Reading a minibinder interface on a tick transposon protein

How can a small, lysine-rich helical binder grip a surface that mixes greasy side chains, acidic groups and exposed backbone? Each calls for a different partner, and burying a polar group without one is costly. The target posing this problem is a tick transposon protein from Rhipicephalus sanguineus, and the binder has 77 residues.

Target sequence: MQNCFATTDGDAFRLFIHYRLKRGQTIKDYYDEKKRLGSLADLKECHIISGLTDGVPPDVELALAGQSFTSSSEWLAAAQRVETSLKRQTAAANVDFSTACPTKRM

Starting binder: KKNKKKKKKKFYLYLIRIIKKKLKLLLAAAGKISKKKIRKVIKEVKKQVKDIKKEFKDDKDIYKEIDEIEKLIKKLQ

Structure prediction before any mutation:
Amino acid sequence: MQNCFATTDGDAFRLFIHYRLKRGQTIKDYYDEKKRLGSLADLKECHIISGLTDGVPPDVELALAGQSFTSSSEWLAAAQRVETSLKRQTAAANVDFSTACPTKRM
Amino acid sequence: KKNKKKKKKKFYLYLIRIIKKKLKLLLAAAGKISKKKIRKVIKEVKKQVKDIKKEFKDDKDIYKEIDEIEKLIKKLQ
């Protein structure tokens, strides 16, 4: 009951900019929480999308680069496709999805 | 009003940091990603820079950051 009243725009914004995909966290759970923080910080949709992309690992960020999204749900659909694709690569190449980096495996 | 403007500037400095990070990531991966993807990102970034310039016409800190973005774009082109 209390915590919604204790959060300010400054606190929500700080939480938003530092929120990154956690080890073992699905893209869906990451999206839900970071979008909630962005909304609490009164951010525009396009800025929430930018923050969502910033908080994912480099391989995911590169895969999403250059794509245009009109909504955060479009972002989620694209990010989940990338998540699935990278998990298949991980199974075949034994690469950790959460820490994947081009210089590490290539 | 001034507090709201300071919060907005803090956010746009964060957006600029995101843009710089993305451009540096593309530079590091330039041989591994398509030129089409690089061009799309540059187009997106140029739109974002235009919006930032409208918001902060006389802001010295913001324009210094924009100059750095433009230098990164030149390296990608």
């Amino acid at each position: 009951m209390q915590n919604c009243f204790a959060t300010t725009d400054g606190d929500a914004f700080r939480l938003f900019i530092h929120y990154r995909l956690k080890r073992g966290q699905t893209i869906k759970d990451y999206y839900d929480e970071k979008k909630r923080l962005g909304s609490l910080a009164d951010l525009k949709e396009c800025h929430i999308i930018s923050g969502l992309t910033d908080g994912v690992p480099p391989d995911v960020e590169l895969a999403l680069a250059g794509q245009s999204f009109t909504s955060s749900s479009e972002w989620l659909a694209a990010a989940q496709r990338v998540e699935t694709s990278l998990k298949r690569q991980t199974a075949a190449a034994n690469v950790d999805f959460s820490t994947a980096c081009p210089t590490k495996r290539m | 009003k001034k507090n709201k403007k300071k919060k907005k500037k803090k956010f746009y400095l964060y957006l600029i940091r995101i843009i710089k990070k993305k451009l540096k990531l593309l530079l590091a991966a330039a041989g591994k990603i398509s030129k089409k993807k690089i061009r799309k990102v540059i187009k997106e970034v140029k739109k974002q820079v235009k919006d930032i310039k409208k918001e902060f016409k006389d802001d010295k800190d913001i324009y210094k950051e924009i100059d750095e973005i433009e230098k990164l774009i030149k390296k990608l082109q």

All structures and binding effects here are model predictions, so experiments might show something different.

At the start, the binder's first helix runs along target F13, I17, H47, D54, E61 and L62, while its second helix reaches target A65. Each variant is made from the working design, the best so far, and compared with it.

1. Are the swaps Y12M and A29M predicted to help or harm the complex? Result: Harm it, badly. No reliable binding arrangement emerges, so the new contacts are unknown. Beforehand, binder Y12 grazes target H47 and binder A29 rests against target L62. Methionine may be too long for alanine's space, but either swap could be responsible. The starting binder remains the working design.

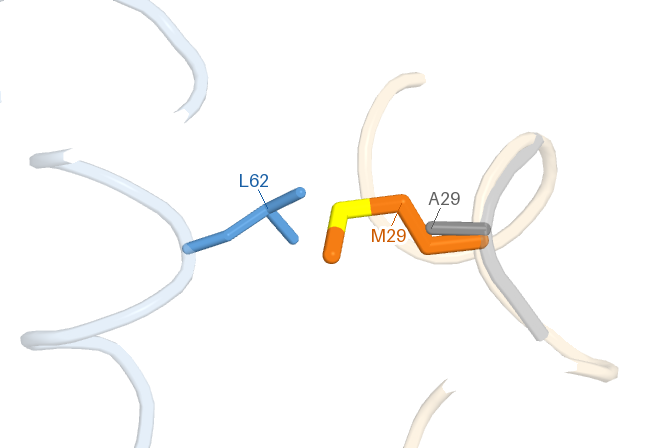
A29M near target L62, with the variant laid onto the earlier pose; in the close-ups, old side chains are gray, new ones orange and target residues blue. Each close-up shows one of several predicted models, with close polar atoms joined by dashes; a bond that most other predictions lack is treated as absent in the text.

2. Is it true that L25V with Q48E would leave binding unaffected? Result: No, predicted binding drops sharply. Binder L25, in the first helix, spans target P58, E61 and L62, whereas the shorter valine reaches only L62. Position 48, in the second helix, merely trades a brush with target S50 for one with H47. Binder K37 also loses its backbone hydrogen bonds and its packing on target A65. Reduced coverage of this patch plausibly hurts, and both swaps are dropped.

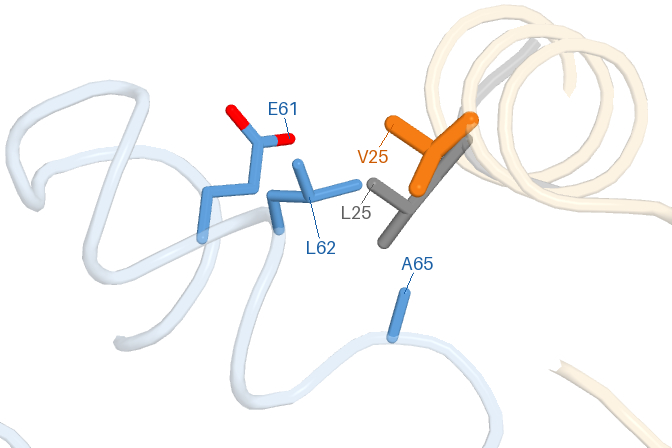
L25V near target E61, L62 and A65, with the old binder laid onto the new pose.

3. Do K10H and Y12D reduce the binder's affinity? Result: No, predicted affinity seems steady. Histidine at binder position 10 lies against target F13, as lysine does. Aspartate at 12 gives up only a faint touch on target H47, suggesting that the tyrosine contributes little there. The working design stays as it is.

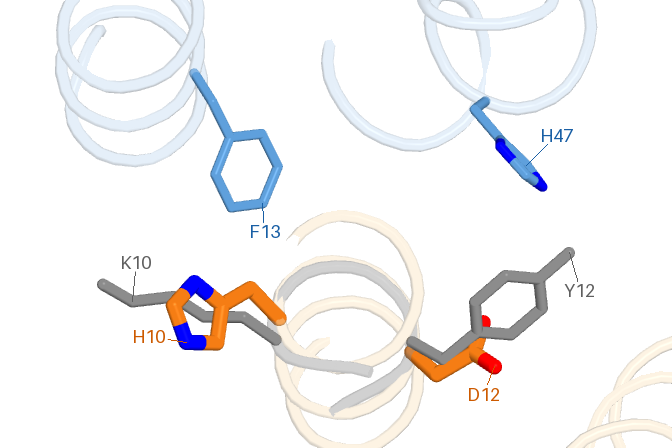
K10H and Y12D, with target F13 and H47.

4. Might Y14W with K22R make this a weaker binder? Result: Not weaker; stronger, in the prediction. Binder Y14 touches target I17 and hydrogen-bonds to D54. Tryptophan forgoes that bond but spreads its larger ring over target F16, I17 and G51. Further along the first helix, K22 hardly reaches target E61, whereas arginine lies on A65 and hydrogen-bonds to the backbone of A65 and Q67. Both gains could matter, apparently outweighing the loss of binder K37's backbone bonds. This variant becomes the working design.

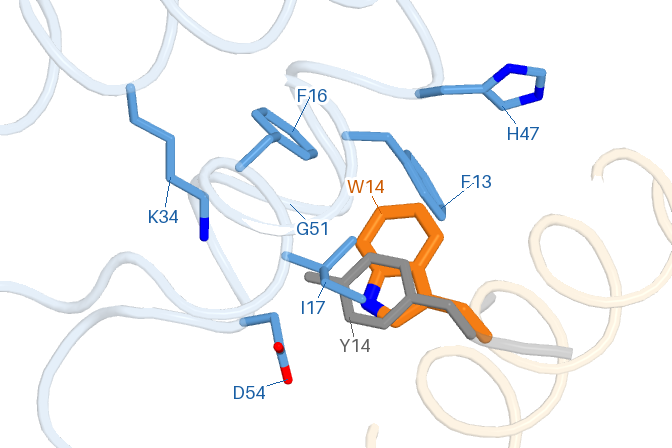
Y14W among target F13, F16, I17, G51 and D54.

5. What is the best estimate for L15F with L26Y: is binding strengthened, weakened or preserved? Result: Greatly weakened, by this computed estimate. Both rings add contacts from the first helix: F15 extends from target H47 to S50, and Y26 from target A65 to L62. However, binder K21 loses its packing and salt bridge with target E61. The extra bulk may disturb how the helix sits. Neither swap is kept.

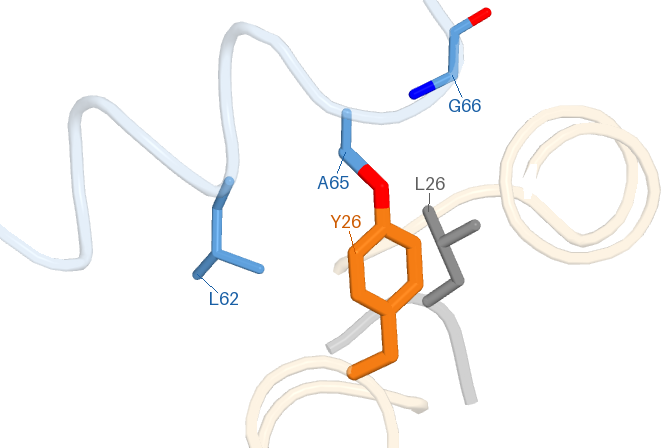
L26Y beside target L62, A65 and G66.

6. Does the I18Y and V41N variant bind less well than the working design? Result: Yes, it is predicted to bind far less well. Tyrosine at 18 retains isoleucine's contacts with target S50 and D54 and adds T53. In the second helix, asparagine barely meets target G66, where valine packs. Binder L15 also leaves target H47, and binder R22 loses its bond to the A65 backbone. Crowding at 18 or polarity at 41 could explain this, and the variant is set aside.

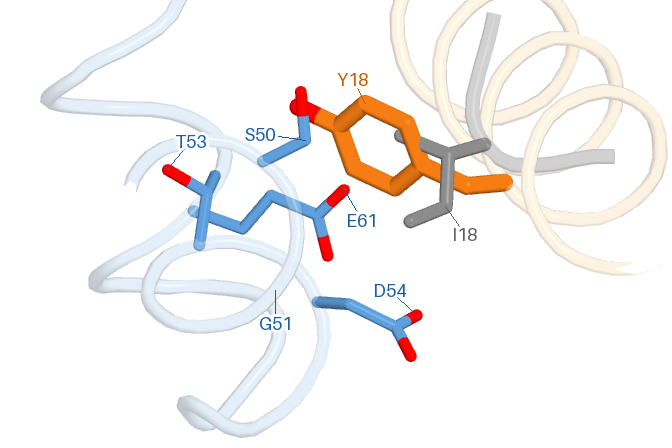
I18Y with target S50, T53 and D54.

7. Are K4Y and L26I expected to harm or help the complex? Result: Help it. Binder K4 has no lasting contact, but tyrosine there settles against target F13, a natural partner for an aromatic ring. Nearby, binder K8 joins it on F13, and binder K7 gains packing on target G10 and a salt bridge to D11. Isoleucine at 26 covers target G66 as well as A65. The interface grows at both ends of the first helix, though the credit cannot be divided. Both swaps join W14 and R22 in the working design.

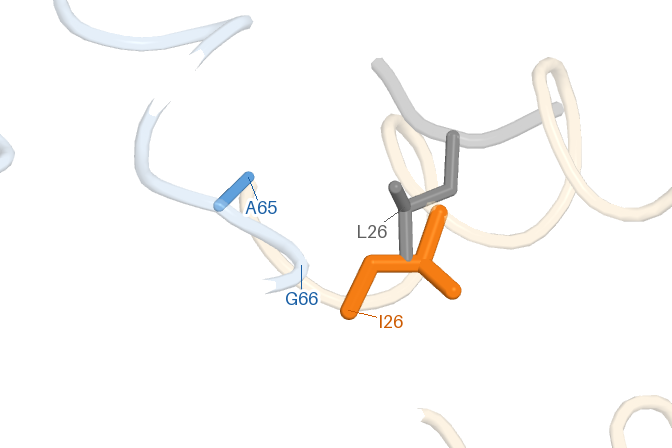
L26I beside target A65 and G66.

8. Would K7E with Y12S leave binding unchanged? Result: No, modelled binding drops. Glutamate at binder position 7 loses lysine's contact with target G10 and its salt bridge to D11, which would now repel it. Binder Y4 and K8 also leave target F13. Serine at 12 loses only a marginal touch on target H47, and aspartate was tolerated there, so the charge reversal is the likelier cause. The swaps are discarded.

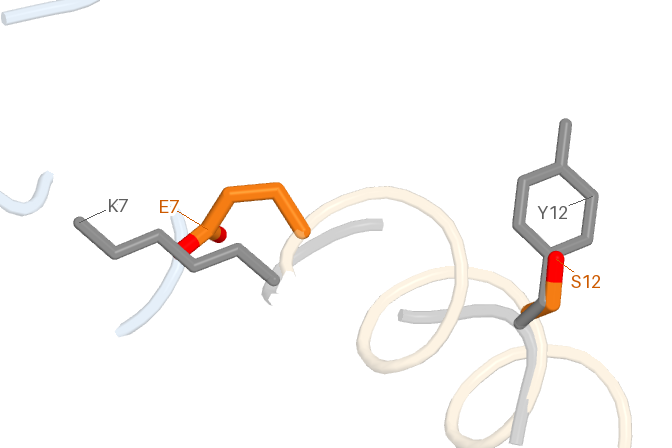
K7E and Y12S, with the old binder laid onto the new pose and no target residue close enough to draw.

9. Do K2P and W14Y lower affinity? Result: Yes, predicted affinity seems to fall steeply. Binder position 2, in the opening loop, has no steady contact with either side chain. Tyrosine at 14 regains its hydrogen bond to target D54 but loses tryptophan's contact with F16. Binder Y4 and K8 part from target F13, and the K7 salt bridge breaks. The larger ring seems more valuable than the hydrogen bond, although an effect of proline cannot be excluded. The working design is unchanged.

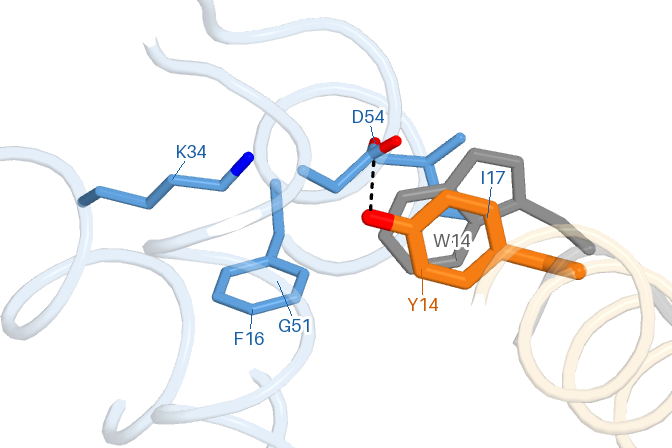
W14Y with target F16, I17 and D54.

10. Might Y12F with K37Q weaken the binder? Result: Not weaker, just about equivalent in the model. Phenylalanine at 12 sits more firmly on target H47 than tyrosine does, without evident benefit. Binder K37 by now only skims target G66 and S68, and glutamine still skims G66. Both positions appear peripheral, and neither swap is adopted.

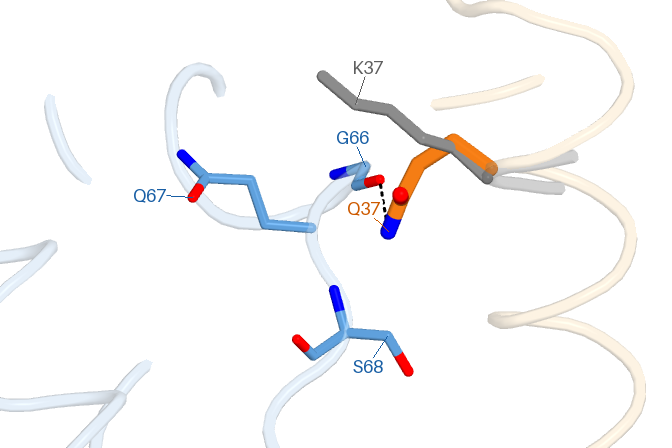
K37Q near target G66, Q67 and S68.

11. Would Y4K with D51A strengthen, weaken or preserve binding? Result: Weaken it, by this prediction. Restoring lysine at 4 removes the ring from target F13, and binder K7 and K8 lose their contacts too. In the second helix, binder D51 forms a salt bridge with target K44 and a hydrogen bond with H47, neither of which alanine can supply. Either loss could account for the decline, so Y4 and D51 stay.

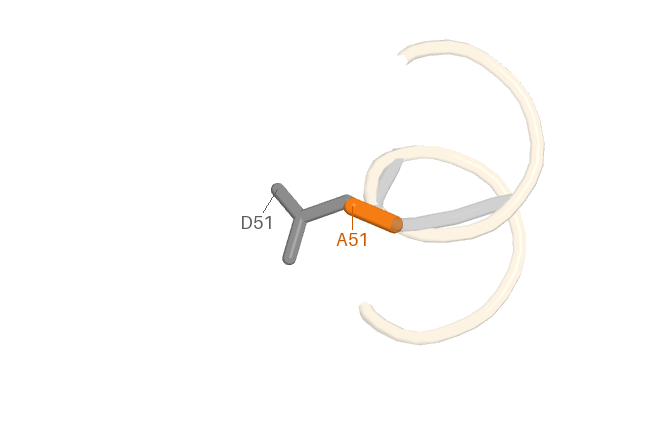
D51A, with the old binder laid onto the new pose and no target residue near enough to show.

12. Does the Y4R and W14Y variant bind less well than the working design? Result: Yes, much less well, as modelled. Arginine at 4 finds no stable partner in place of the ring contact with target F13. Tyrosine at 14 again hydrogen-bonds to target D54 while giving up F16, and binder K7's salt bridge is lost. Large declines with two different companion swaps strengthen the case for W14 without isolating it. The working design stands.

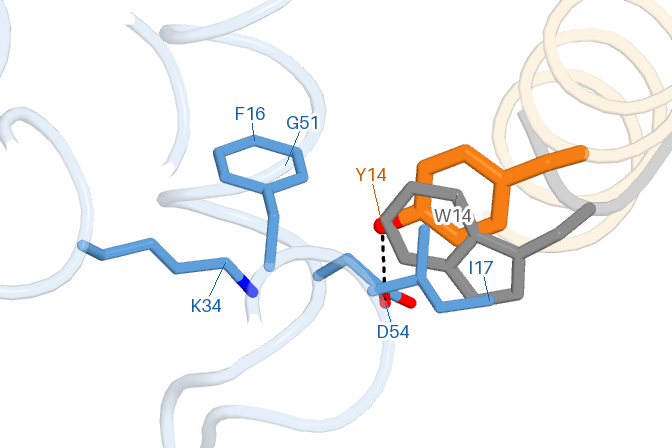
W14Y beside target F16, I17, G51 and D54.

13. Are K1E and R22A harmful or helpful to the predicted complex? Result: Very harmful. The binder's first residue makes no steady contact either way. Alanine at 22 cannot offer arginine's hydrogen bonds to the backbone of target A65 and Q67, and only brushes E61. The binder shifts, and its distant Y4 and K7 lose their hold. This suggests that R22 helps position the whole helix. Neither swap is retained.

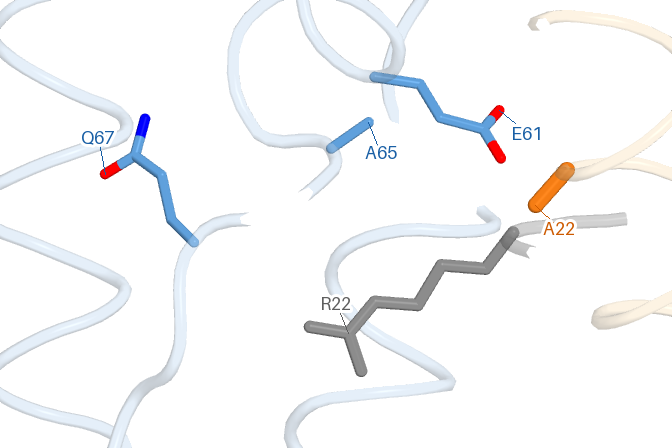
R22A with target E61, A65 and Q67.

14. Is it true that I26M with K37S would leave binding unaffected? Result: Yes, essentially unaffected in the prediction. Methionine covers target A65 and G66 as isoleucine does, and serine at 37 keeps a light touch on G66. Binder E44 loses packing on target S68 and a bond to the F69 backbone at little apparent cost. Position 26 seems to accept more than one aliphatic shape, but the working design keeps I26 and K37.

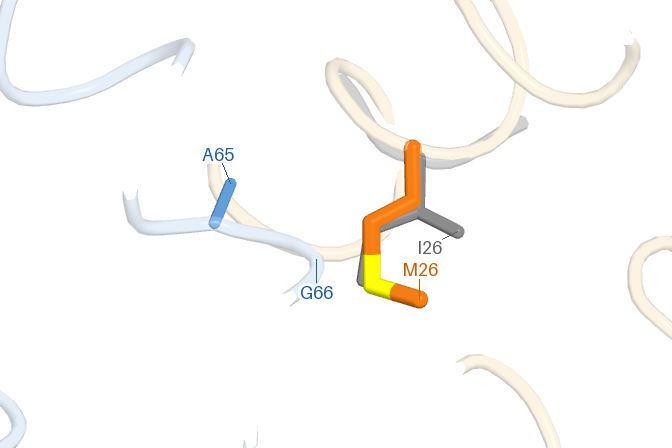
I26M against target A65 and G66.

15. Do R22E and K40N reduce affinity? Result: Yes, computed affinity seems to decrease greatly. Glutamate at 22 forfeits arginine's backbone bonds and brings negative charge close to target E61. Asparagine at 40 packs on target G66, whereas lysine only grazes S68. The binder again moves, detaching its Y4 and K7. Lost hydrogen bonds and repulsion at 22 are the likely explanation, and both swaps are rejected.

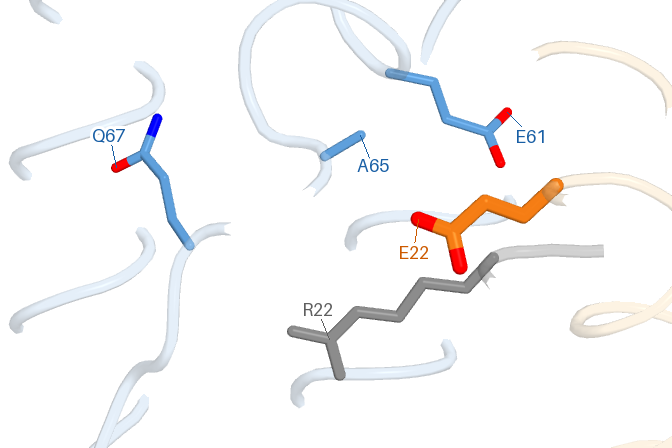
R22E near target E61, A65 and Q67.

16. Might R22Y with L25Y give a weaker binder? Result: Yes, a far weaker one is predicted. The variant has no dependable pose, so its contacts cannot explain the outcome. The swaps remove R22's backbone bonds and L25's fit against target E61, L62 and A65. Two bulky rings a helical turn apart may simply not fit here. Neither is carried forward.

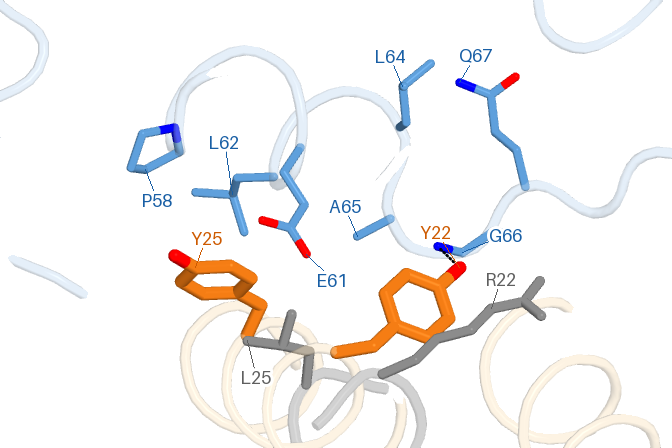
L25Y and R22Y, with target E61, L62, A65 and Q67 among the surrounding residues.

The best design overall is variant 7, carrying K4Y, Y14W, K22R and L26I. It is predicted to bind far better than the starting binder, with a confidently modelled interface.

Final binder: KKNYKKKKKKFYLWLIRIIKKRLKLILAAAGKISKKKIRKVIKEVKKQVKDIKKEFKDDKDIYKEIDEIEKLIKKLQ

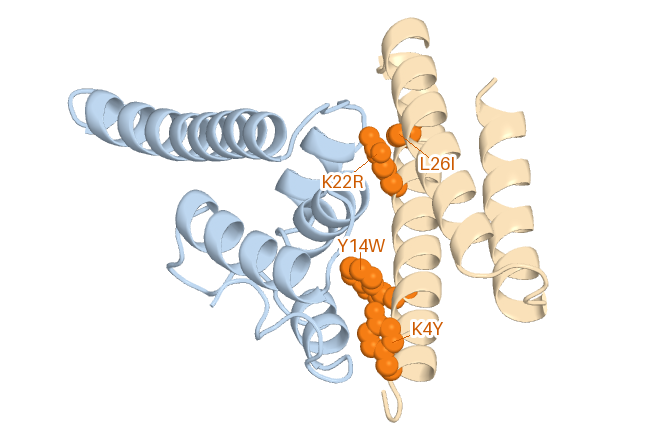
The final complex, with the target pale blue, the binder pale orange and side chains that differ from the start as orange spheres.

What does this target want? Since the swaps come in pairs, individual preferences are inferences. The predictions favor aromatic binder residues over the target's F13, F16 and I17 patch: tyrosine at 4, phenylalanine at 11 and especially tryptophan at 14. They favor positive charge at 7, facing target D11, and at 21, facing D54 and E61, with arginine at 22 bonding to the backbone of target A65 and Q67.

Medium-sized aliphatic side chains suit binder positions 15, 18, 25, 26 and 41. From the second helix, binder Q48 and D51 supply polar partners around target K44, H47 and S50. Binder positions 10, 12 and 37 appear more forgiving.

The predictions argue against acids at binder positions 7 and 22, shortened side chains at 22 or 25, a smaller ring at 14, and aromatic bulk at 15, 18, 22, 25 or 26. Enlarging A29 also calls for caution. Added contact seems to pay only when the rest of the interface stays well seated.